# A nanobody against a GH114 TIM-barrel protein

The site on this target posed a mixed chemical problem: aromatic and aliphatic side chains lay among charged ones and backbone groups available for hydrogen bonding. A binder had to cover the nonpolar surface without stranding polar groups away from water. The target was a glycoside-hydrolase family GH114 TIM-barrel domain-containing protein from Fusobacterium nucleatum, possibly one domain of it, and the binder was a 124-residue nanobody. All structures and binding effects were predicted rather than measured, and may be mistaken.

Target sequence: MKKEDLKTKFVSELLPSFNADKLYEAIKDYNDEDINSLDEVKNFLCFLNPENFSDIDEYYQALKNTNYDLLLVEVSYKNAFFTKEQIEDLKIKNNGGKRIVVAYLSIGEAENYRFYWNKKWNKKRPDWIIEESENWEGNYIVKYWSPEWKDIIKEYQKKLDEIEVDGYLLDTVDTYRYFEENYKGTVIN

Starting nanobody: QVQLQESGGGLVQAGGSLRLSCAASGRTFSIALMGWFRQAPGKEREFVAAILVIGGLKYDADSVKGRFAISRDNAKNTVYLQMNSLKPEDTAVYYCAATHPMFGNFRPEAFDYWGQGTQVTVSS

The predicted pose of the binder on its target:
């Protein structure tokens, strides 16, 4: 597939295993309507893994070049967040219509590639970081009630608020099940 | 590969309620979107409802808005469709569907995996 078609460049670079029919379906419902609420959304992009891009500007441009009604995306690249100006620009589809921009935020697991990850934790984890997720390398189960983790989440939310995203996509909200399943019966038996 | 198994279909009188379940198994950790479609005899599959696995955002077709509710329990990879105020025109085979791609729309072609379907029949 040639990368000269600006309408499909972002999708083909992000989803290289897609065949031509799947790529067509990815852009088929593109529209130029102003989207002011979630109930008006007809399509969306959920993209969380920007590391395949060369730099933050390339990643930003790939998102900007789409016409999705709703972006559910990572808003940072190698510890640099998009600027407020970049987020304002992303709230406009490539074709000029308004859209909704929602930032990913994991609240039940820590991610070792994030700005808040202390490299010393790679050798000795604090007590509130339990273990690496079986399913996702670099993701760690945390004591989500820990004051230390709550402070990290507050700082993350503050960074997202400063760039004025429309909302958060909260992930790992079911981490409490890990503790129910692995720490049941800590009642003295 | 991902396997989807629906349950909970059956016969119900108009005005009644029914709850469908869809359990996903296999390589499910990268599923981004799960939802329900339905197909009445002689018609195309039509979108009913969908839920984004991350964040739990929900979408409903206009024909079922206010009557059907999609949800995901605290256990991963299982979704439900609560169907209330059922009408004879809701009679169809209901299919669970899921997709890995991080983009979506609500057309059948956007979904990679499909269940075998469960019959819902609403008598008048």
């Amino acid at each position: 597939m040639k990368k000269e078609d600006l309408k499909t460049k972002f999708v083909s670079e992000l989803l290289p295993s897609f065949n031509a029919d799947k790529l067509y379906e990815a852009i088929k419902d593109y529209n130029d309507e102003d989207i002011n609420s979630l109930d008006e959304v007809k399509n969306f992009l959920c993209f969380l893994n920007p590391e395949n891009f060369s730099d933050i500007d390339e990643y930003y441009q790939a998102l900007k070049n789409t016409n999705y009604d709703l972006l559910l995306v990572e808003v940072s690249y190698k510890n640099a967040f998009f600027t407020k100006e970049q987020i304002e620009d992303l709230k406009i589809k490539n074709n000029g219509g308004k859209r909704i921009v929602v930032a990913y935020l994991s609240i039940g697991e820590a991610e070792n590639y994030r700005f808040y990850w202390n490299k010393k934790w790679n050798k000795k984890r604090p007590d509130w970081i339990i273990e690496e997720s079986e399913n996702w390398e670099g993701n760690y189960i945390v004591k989500y009630w820990s004051p230390e983790w709550k402070d990290i989440i507050k700082e993350y939310q503050k960074k997202l608020d400063e760039i004025e995203v429309d909302g958060y996509l909260l992930d790992t909200v079911d981490t409490y099940r890990y503790f129910e399943e692995n720490y049941k019966g800590t009642v003295i038996n | 590969q991902v396997q989807l198994q629906e349950s909970g279909g059956g016969l119900v009188q108009a005005g009644g309620s029914l709850r469908l379940s869809c359990a996903a198994s296999g390589r499910t950790f990268s599923i981004a979107l799960m939802g329900w479609f339905r197909q009445a005899p002689g018609k195309e599959r039509e979108f009913v409802a969908a839920i984004l696995v991350i964040g739990g955002l929900k979408y409903d077709a206009d024909s079922v808005k206010g009557r059907f509710a999609i949800s995901r329990d605290n256990a991963k990879n299982t979704v439900y469709l609560q169907m209330n105020s059922l009408k004879p025109e809701d009679t169809a085979v209901y299919y669970c569907a899921a997709t890995h791609p991080m983009f979506g729309n609500f057309r059948p072609e956007a979904f990679d995996y499909w269940g075998q379907g469960t019959q819902v029949t609403v008598s008048s």

Numbering runs sequentially along each chain, not by an antibody scheme. Each step mutated the working design, the best nanobody up to that point, and was compared with it.

## CDR2 and the target's leucines

Step 1, L52D/Y59L/P101S, came out behind in the prediction. The nanobody's Leu52 had rested against target Leu72 and Leu169, its Tyr59 had grazed target Leu38, Val41 and Leu70, and its Pro101 had made no lasting contact. The variant could not be placed with confidence. A carboxylate among leucines was a plausible liability, though the three mutations could not be separated.

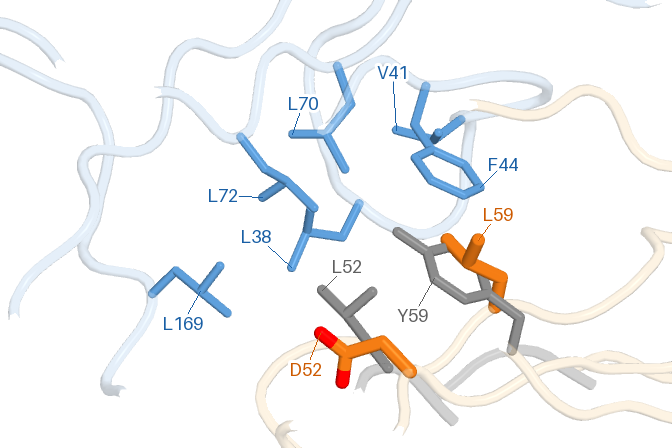
Y59L and L52D near target Leu38, Val41, Leu72 and Leu169, with old side chains gray, new ones orange and target residues blue. Here and below, any dashes link polar atoms that lie close in one sampled model; the text follows the consensus of the predictions, so the two can differ.

Step 2 tried L52R alone, and the predicted effect was negative. No reliable binding geometry emerged. Arginine has a long aliphatic stem but ends in a charge that needs water or a polar partner, and target Leu72 and Leu169 presumably offered it no such help.

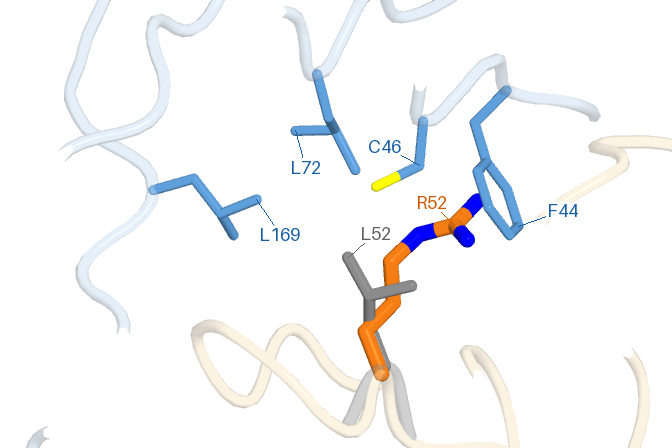
L52R laid onto the earlier design's pose, beside target Phe44, Cys46, Leu72 and Leu169.

## Contacts across the three loops

In step 3, I54F/F103N/N105R was predicted to be damaging. The nanobody's Phe103 had nestled among target Leu15, Phe18, Lys22, Ala26, Leu45 and Tyr68. Its Ile54 had lain against target Leu169 and Asp171, and its Asn105 had hydrogen-bonded to the backbone of target Glu25. The variant's placement was uncertain. Trading a well-surrounded ring for a small amide may have been costly, but either companion mutation could have contributed.

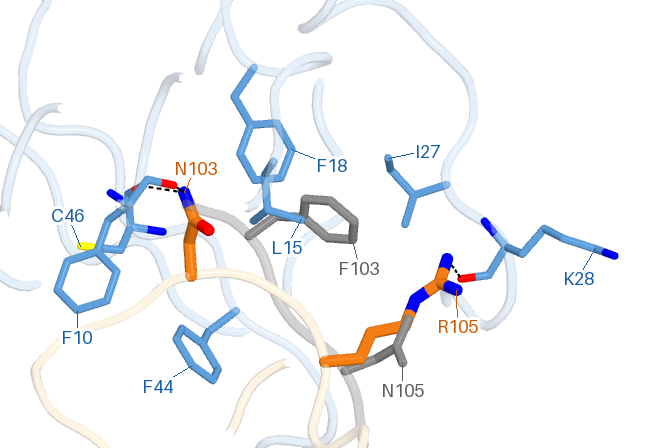
F103N and N105R, with target Leu15, Phe18, Lys28 and Phe44.

Step 4, A32L/V53R/H100D, came out ahead in the prediction and became the working design. None of the three original residues had held a steady contact. The nanobody's new Leu32 reached target Cys46, while its Arg53 brushed target Asp171 and its Asp100 brushed target Lys22. A backbone hydrogen bond from nanobody Ala110 to that lysine disappeared. Added nonpolar contact and complementary charges could both have helped, although no single mutation could be credited.

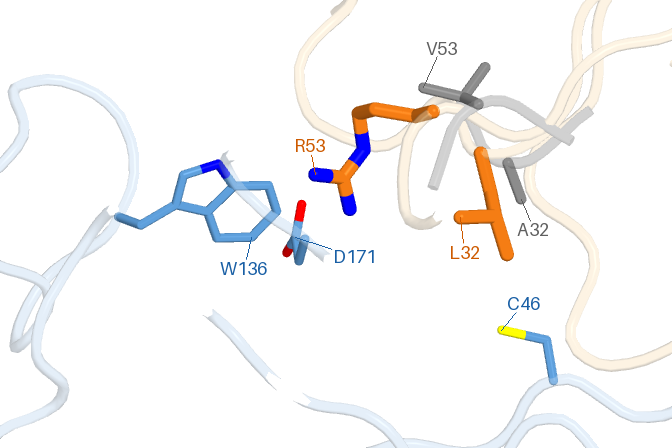
A32L and V53R, with target Cys46, Trp136 and Asp171.

D100S/M102I/F103Y, in step 5, was predicted to be tolerated, with no real change, and was not kept. The nanobody's Ser100 gave up the light touch on target Lys22. Its Ile102 preserved the backbone hydrogen bond with target Cys46 but lost methionine's contact with target Leu15. Its Tyr103 retained most of phenylalanine's neighbors, apart from target Tyr68, and its Arg53 gained a salt bridge with target Asp171. Either aromatic ring appeared to fit at position 103.

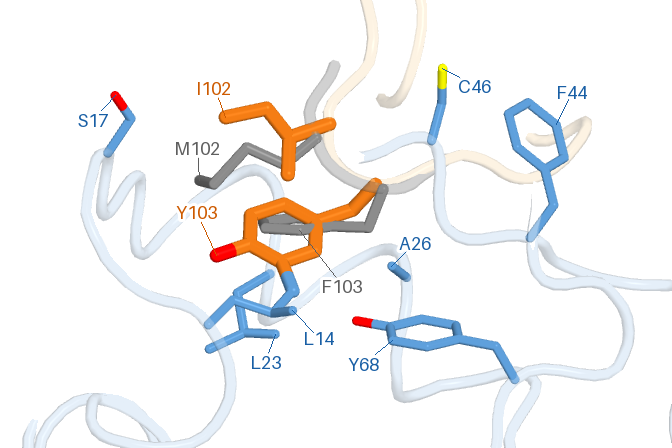
F103Y and M102I, with target Leu23, Ala26, Cys46 and Tyr68.

The predicted effect of step 6, L32S/I54D/D100Y, was strongly negative, and no dependable model of the complex resulted. The mutations removed the nanobody's Leu32 from target Cys46 and its Asp100 from beside target Lys22. They also put an acid where nanobody Ile54 had met target Leu169 and Asp171. Lost nonpolar contact and repulsion between carboxylates were reasonable suspects.

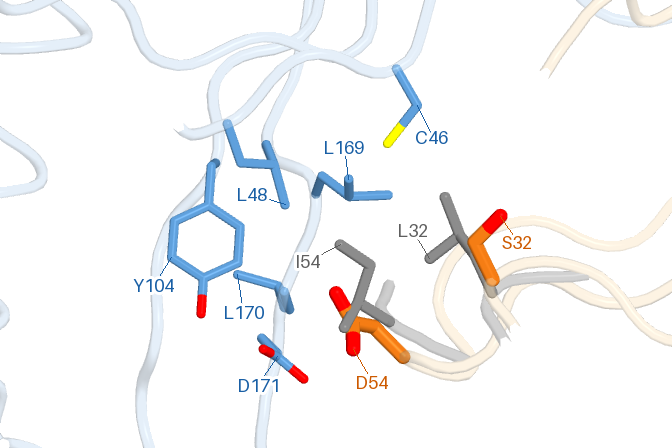
I54D and L32S laid onto the earlier design's pose, with target Cys46, Leu169 and Asp171.

Step 7, F29Y/M102F/D112Y, was expected to hurt binding. In the working design, nanobody Phe29 leaned on target Trp136, nanobody Met102 touched target Leu15, and nanobody Asp112 formed a salt bridge with target Lys22. Tyrosine could not supply that charge pair, and a rigid ring at 102 may have fitted poorly. With the variant's position unresolved, the cause remained open.

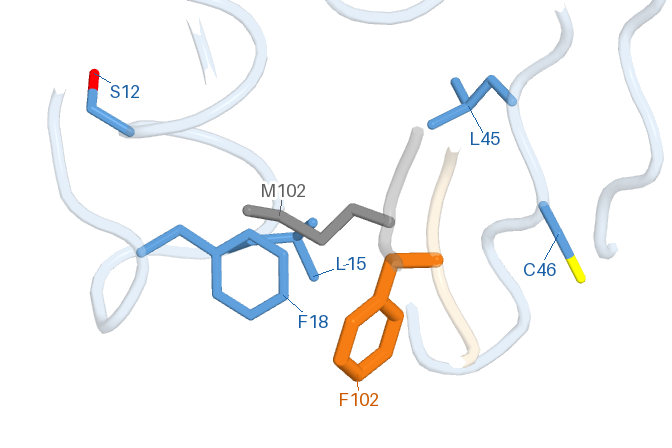
M102F, with target Leu15, Phe18, Leu45 and Cys46.

## Around target Phe44

Step 8 introduced L52F/T99L, which came out far ahead in the prediction and was carried forward. The nanobody's Leu52, by then only skimming target Leu72, gave way to a ring that pressed against both Leu72 and Phe44 of the target. At nanobody position 99, threonine's hydrogen bond to target Lys22 was exchanged for leucine's faint contact with target Phe44. Fuller coverage of this nonpolar patch probably outweighed the lost bond, though neither mutation was tested alone.

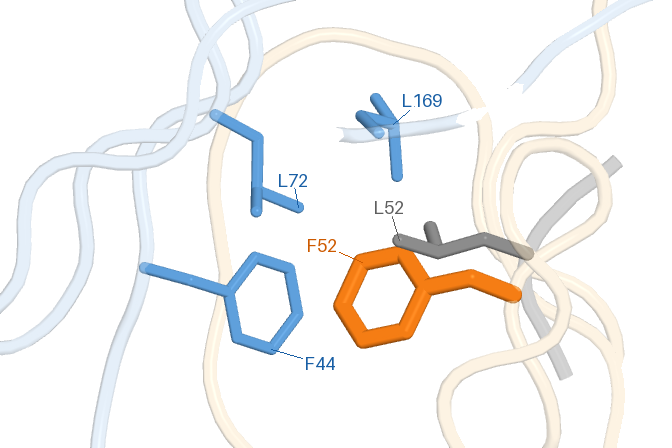
L52F, with target Phe44, Leu72 and Leu169.

In step 9, I54V/Y59N/N105G was predicted to be highly damaging. The nanobody's Val54 still met target Leu169 and touched Leu170, but no longer reached target Tyr104 or Asp171. Its Asn59 replaced tyrosine's packing on target Val41 with a hydrogen bond to that residue's backbone. Its Gly105 lost the bond to the target Glu25 backbone and the snug fit against target Asp29 and Asn43. Gains elsewhere, including a salt bridge from nanobody Arg53 to target Asp171, apparently could not offset the smaller side chains.

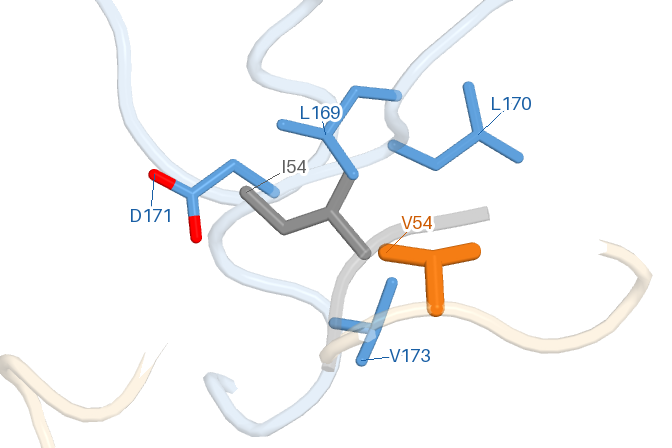
I54V with the old binder laid onto the new pose, beside target Leu169, Leu170 and Asp171.

F52H/F106R/R107A, step 10, fell far behind in the prediction and yielded no trustworthy docked structure. It made the nanobody's ring at 52 more polar and put a charge in place of its Phe106, which had lain against target Lys42 and Phe44. It also removed the salt bridge from nanobody Arg107 to target Asp29. Disturbing both phenylalanines around target Phe44 was a likely explanation.

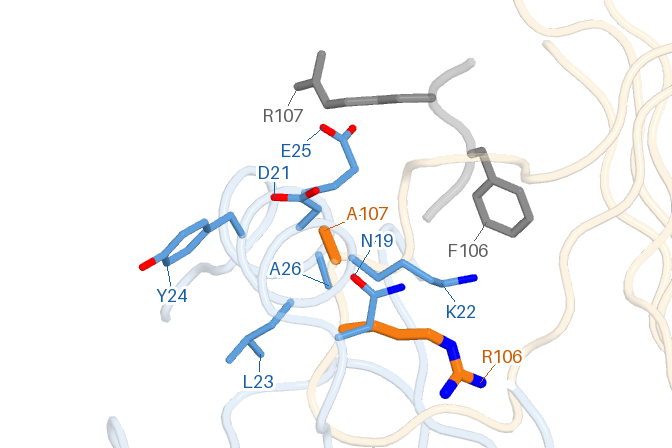
F106R and R107A laid onto the earlier design's pose, with target Lys22, Glu25 and Ala26.

## CDR3 and the neighboring target strands

Step 11, the single mutation P101G, was predicted to be advantageous and joined the working design. The nanobody's proline had only grazed target Lys22, and glycine made no steady contact, so direct interactions did not explain the gain. Elsewhere, nanobody Tyr59 acquired a hydrogen bond to the backbone of target Leu38, and nanobody Leu99 settled against target Phe44. Releasing proline's backbone constraint may have let the loop seat better.

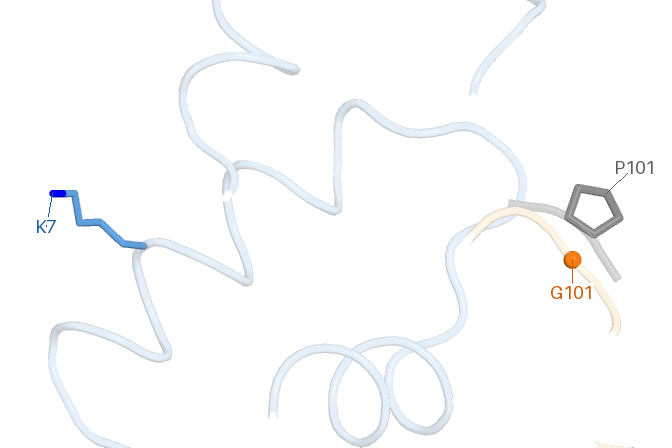
P101G, with target Lys7.

For step 12, N105D/F106Y, the predicted effect was negative. The nanobody's Asp105 lost asparagine's hydrogen bond to the target Glu25 backbone and brought a like charge close to that glutamate. Its Tyr106 stayed on target Phe44 but left target Val41 and Lys42, and its Tyr59 came away from target Leu38. Both mutations were chemically modest, yet aspartate lacks the amide hydrogen-bond donor, and tyrosine's hydroxyl may have shifted the ring.

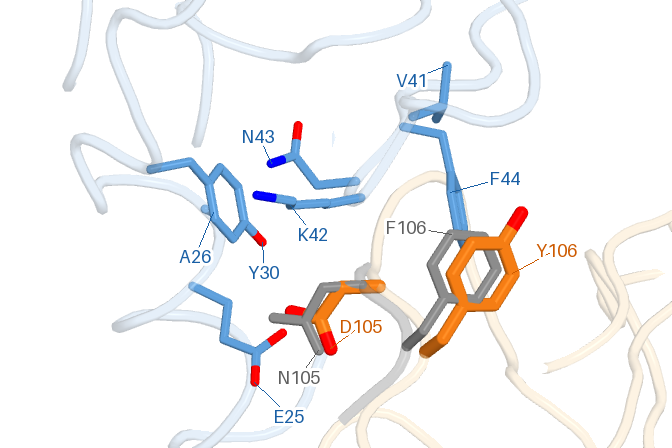
N105D and F106Y, with target Glu25, Val41, Lys42, Asn43 and Phe44.

Step 13 made only F106Q, which was expected to hurt binding severely. The nanobody's phenylalanine had spanned target Val41, Lys42 and Phe44, whereas glutamine merely brushed the first two. Nanobody Tyr59 again lost its hold on target Leu38. This isolated change suggested that the broad nonpolar ring mattered both for its own contacts and for those nearby.

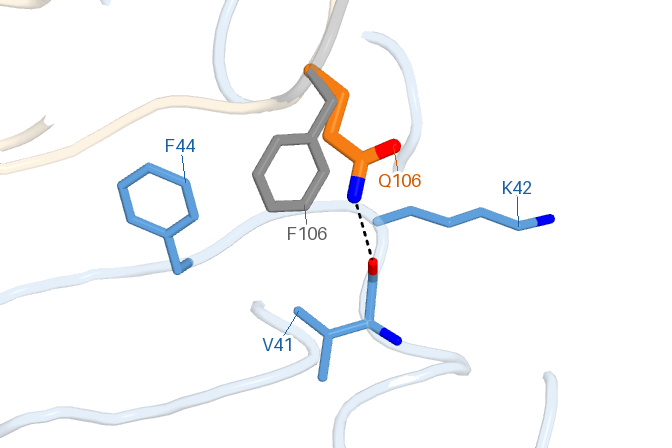
F106Q, with target Val41, Lys42 and Phe44.

Step 14, L57I/R107N, came out about level in the prediction and was not adopted. The nanobody's Ile57 made light contacts with target Leu38, Leu72 and Leu169 in place of leucine's firmer one with Leu72. Its Arg107 had formed a salt bridge with target Glu25 while lying near the like charge of target Lys28. Asparagine shed both and hydrogen-bonded to target Asp29, so gains and losses may have canceled.

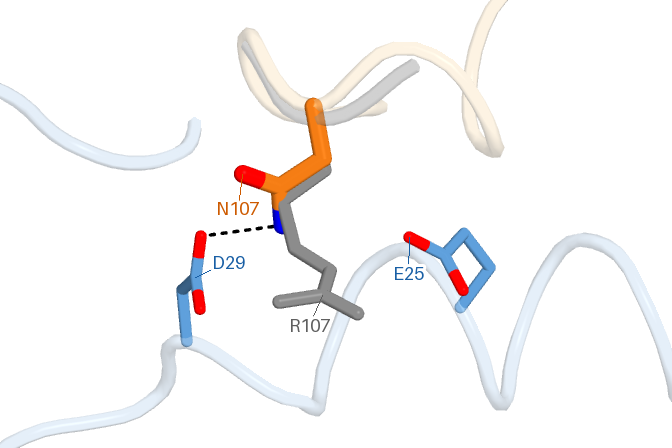
R107N, with target Glu25 and Asp29.

In step 15, G55W/G104Y/F106L was predicted to be very damaging, leaving the binding mode undetermined. The nanobody's Gly55 and Gly104 had made backbone-to-backbone hydrogen bonds with target Leu170 and Phe44, respectively. Large rings may have blocked such close approaches or disfavored the backbone shapes that glycine allows. The simultaneous loss of the nanobody's Phe106 ring prevented assigning the effect to either glycine.

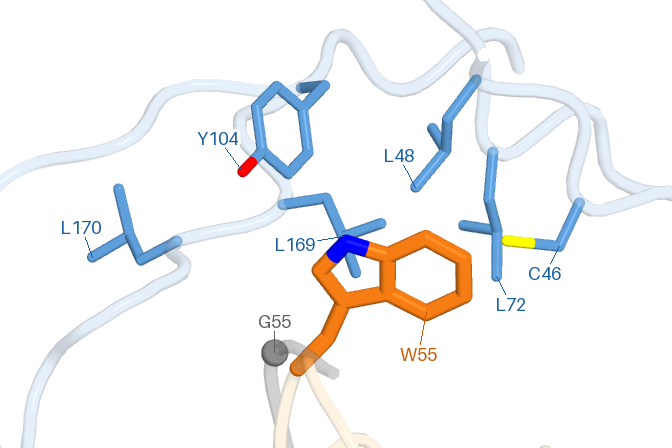
G55W laid onto the earlier design's pose, with target Leu72, Tyr104, Leu169 and Leu170.

## What the site favors

The best design overall was the one from step 11, carrying A32L/L52F/V53R/T99L/H100D/P101G. It came out far ahead of the starting nanobody in the prediction, with a confidently modeled interface.

Final nanobody: QVQLQESGGGLVQAGGSLRLSCAASGRTFSILLMGWFRQAPGKEREFVAAIFRIGGLKYDADSVKGRFAISRDNAKNTVYLQMNSLKPEDTAVYYCAALDGMFGNFRPEAFDYWGQGTQVTVSS

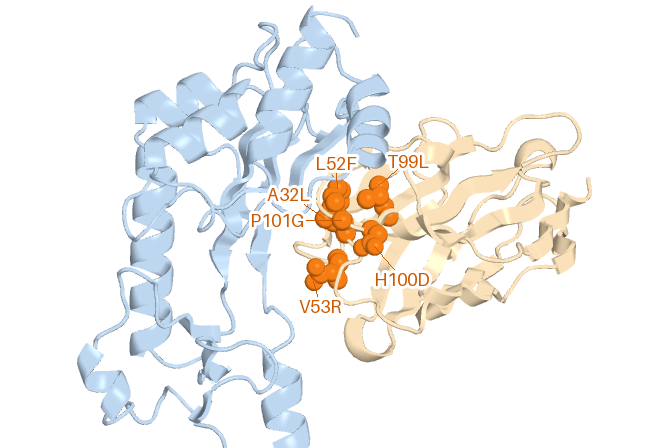
The whole final complex, with the target pale blue, the nanobody pale orange and side chains that differ from the start as orange spheres.

The predictions favored nonpolar coverage of target Phe44, supplied by nanobody Leu32, Leu33, Phe52, Leu99 and Phe106. They also favored an aromatic ring at nanobody position 103 among target Leu23, Ala26 and Leu45, and flexible glycine at 101. Designs fared best with nanobody Ile54 against target Leu169 and neutral Asn105 bonded to the target Glu25 backbone. Backbone hydrogen bonds from nanobody Gly55, Met102 and Gly104 completed the interface, along with the salt bridge from nanobody Asp112 to target Lys22. Nanobody positions 57, 100 and 107 allowed some variation.

The clearest things to avoid in the nanobody were arginine at 52 and glutamine at 106, each predicted to be damaging alone. Evidence from combined mutations also argued against acids at 52, 54 or 105, a small polar residue at 103, and bulky replacements for Gly55 and Gly104.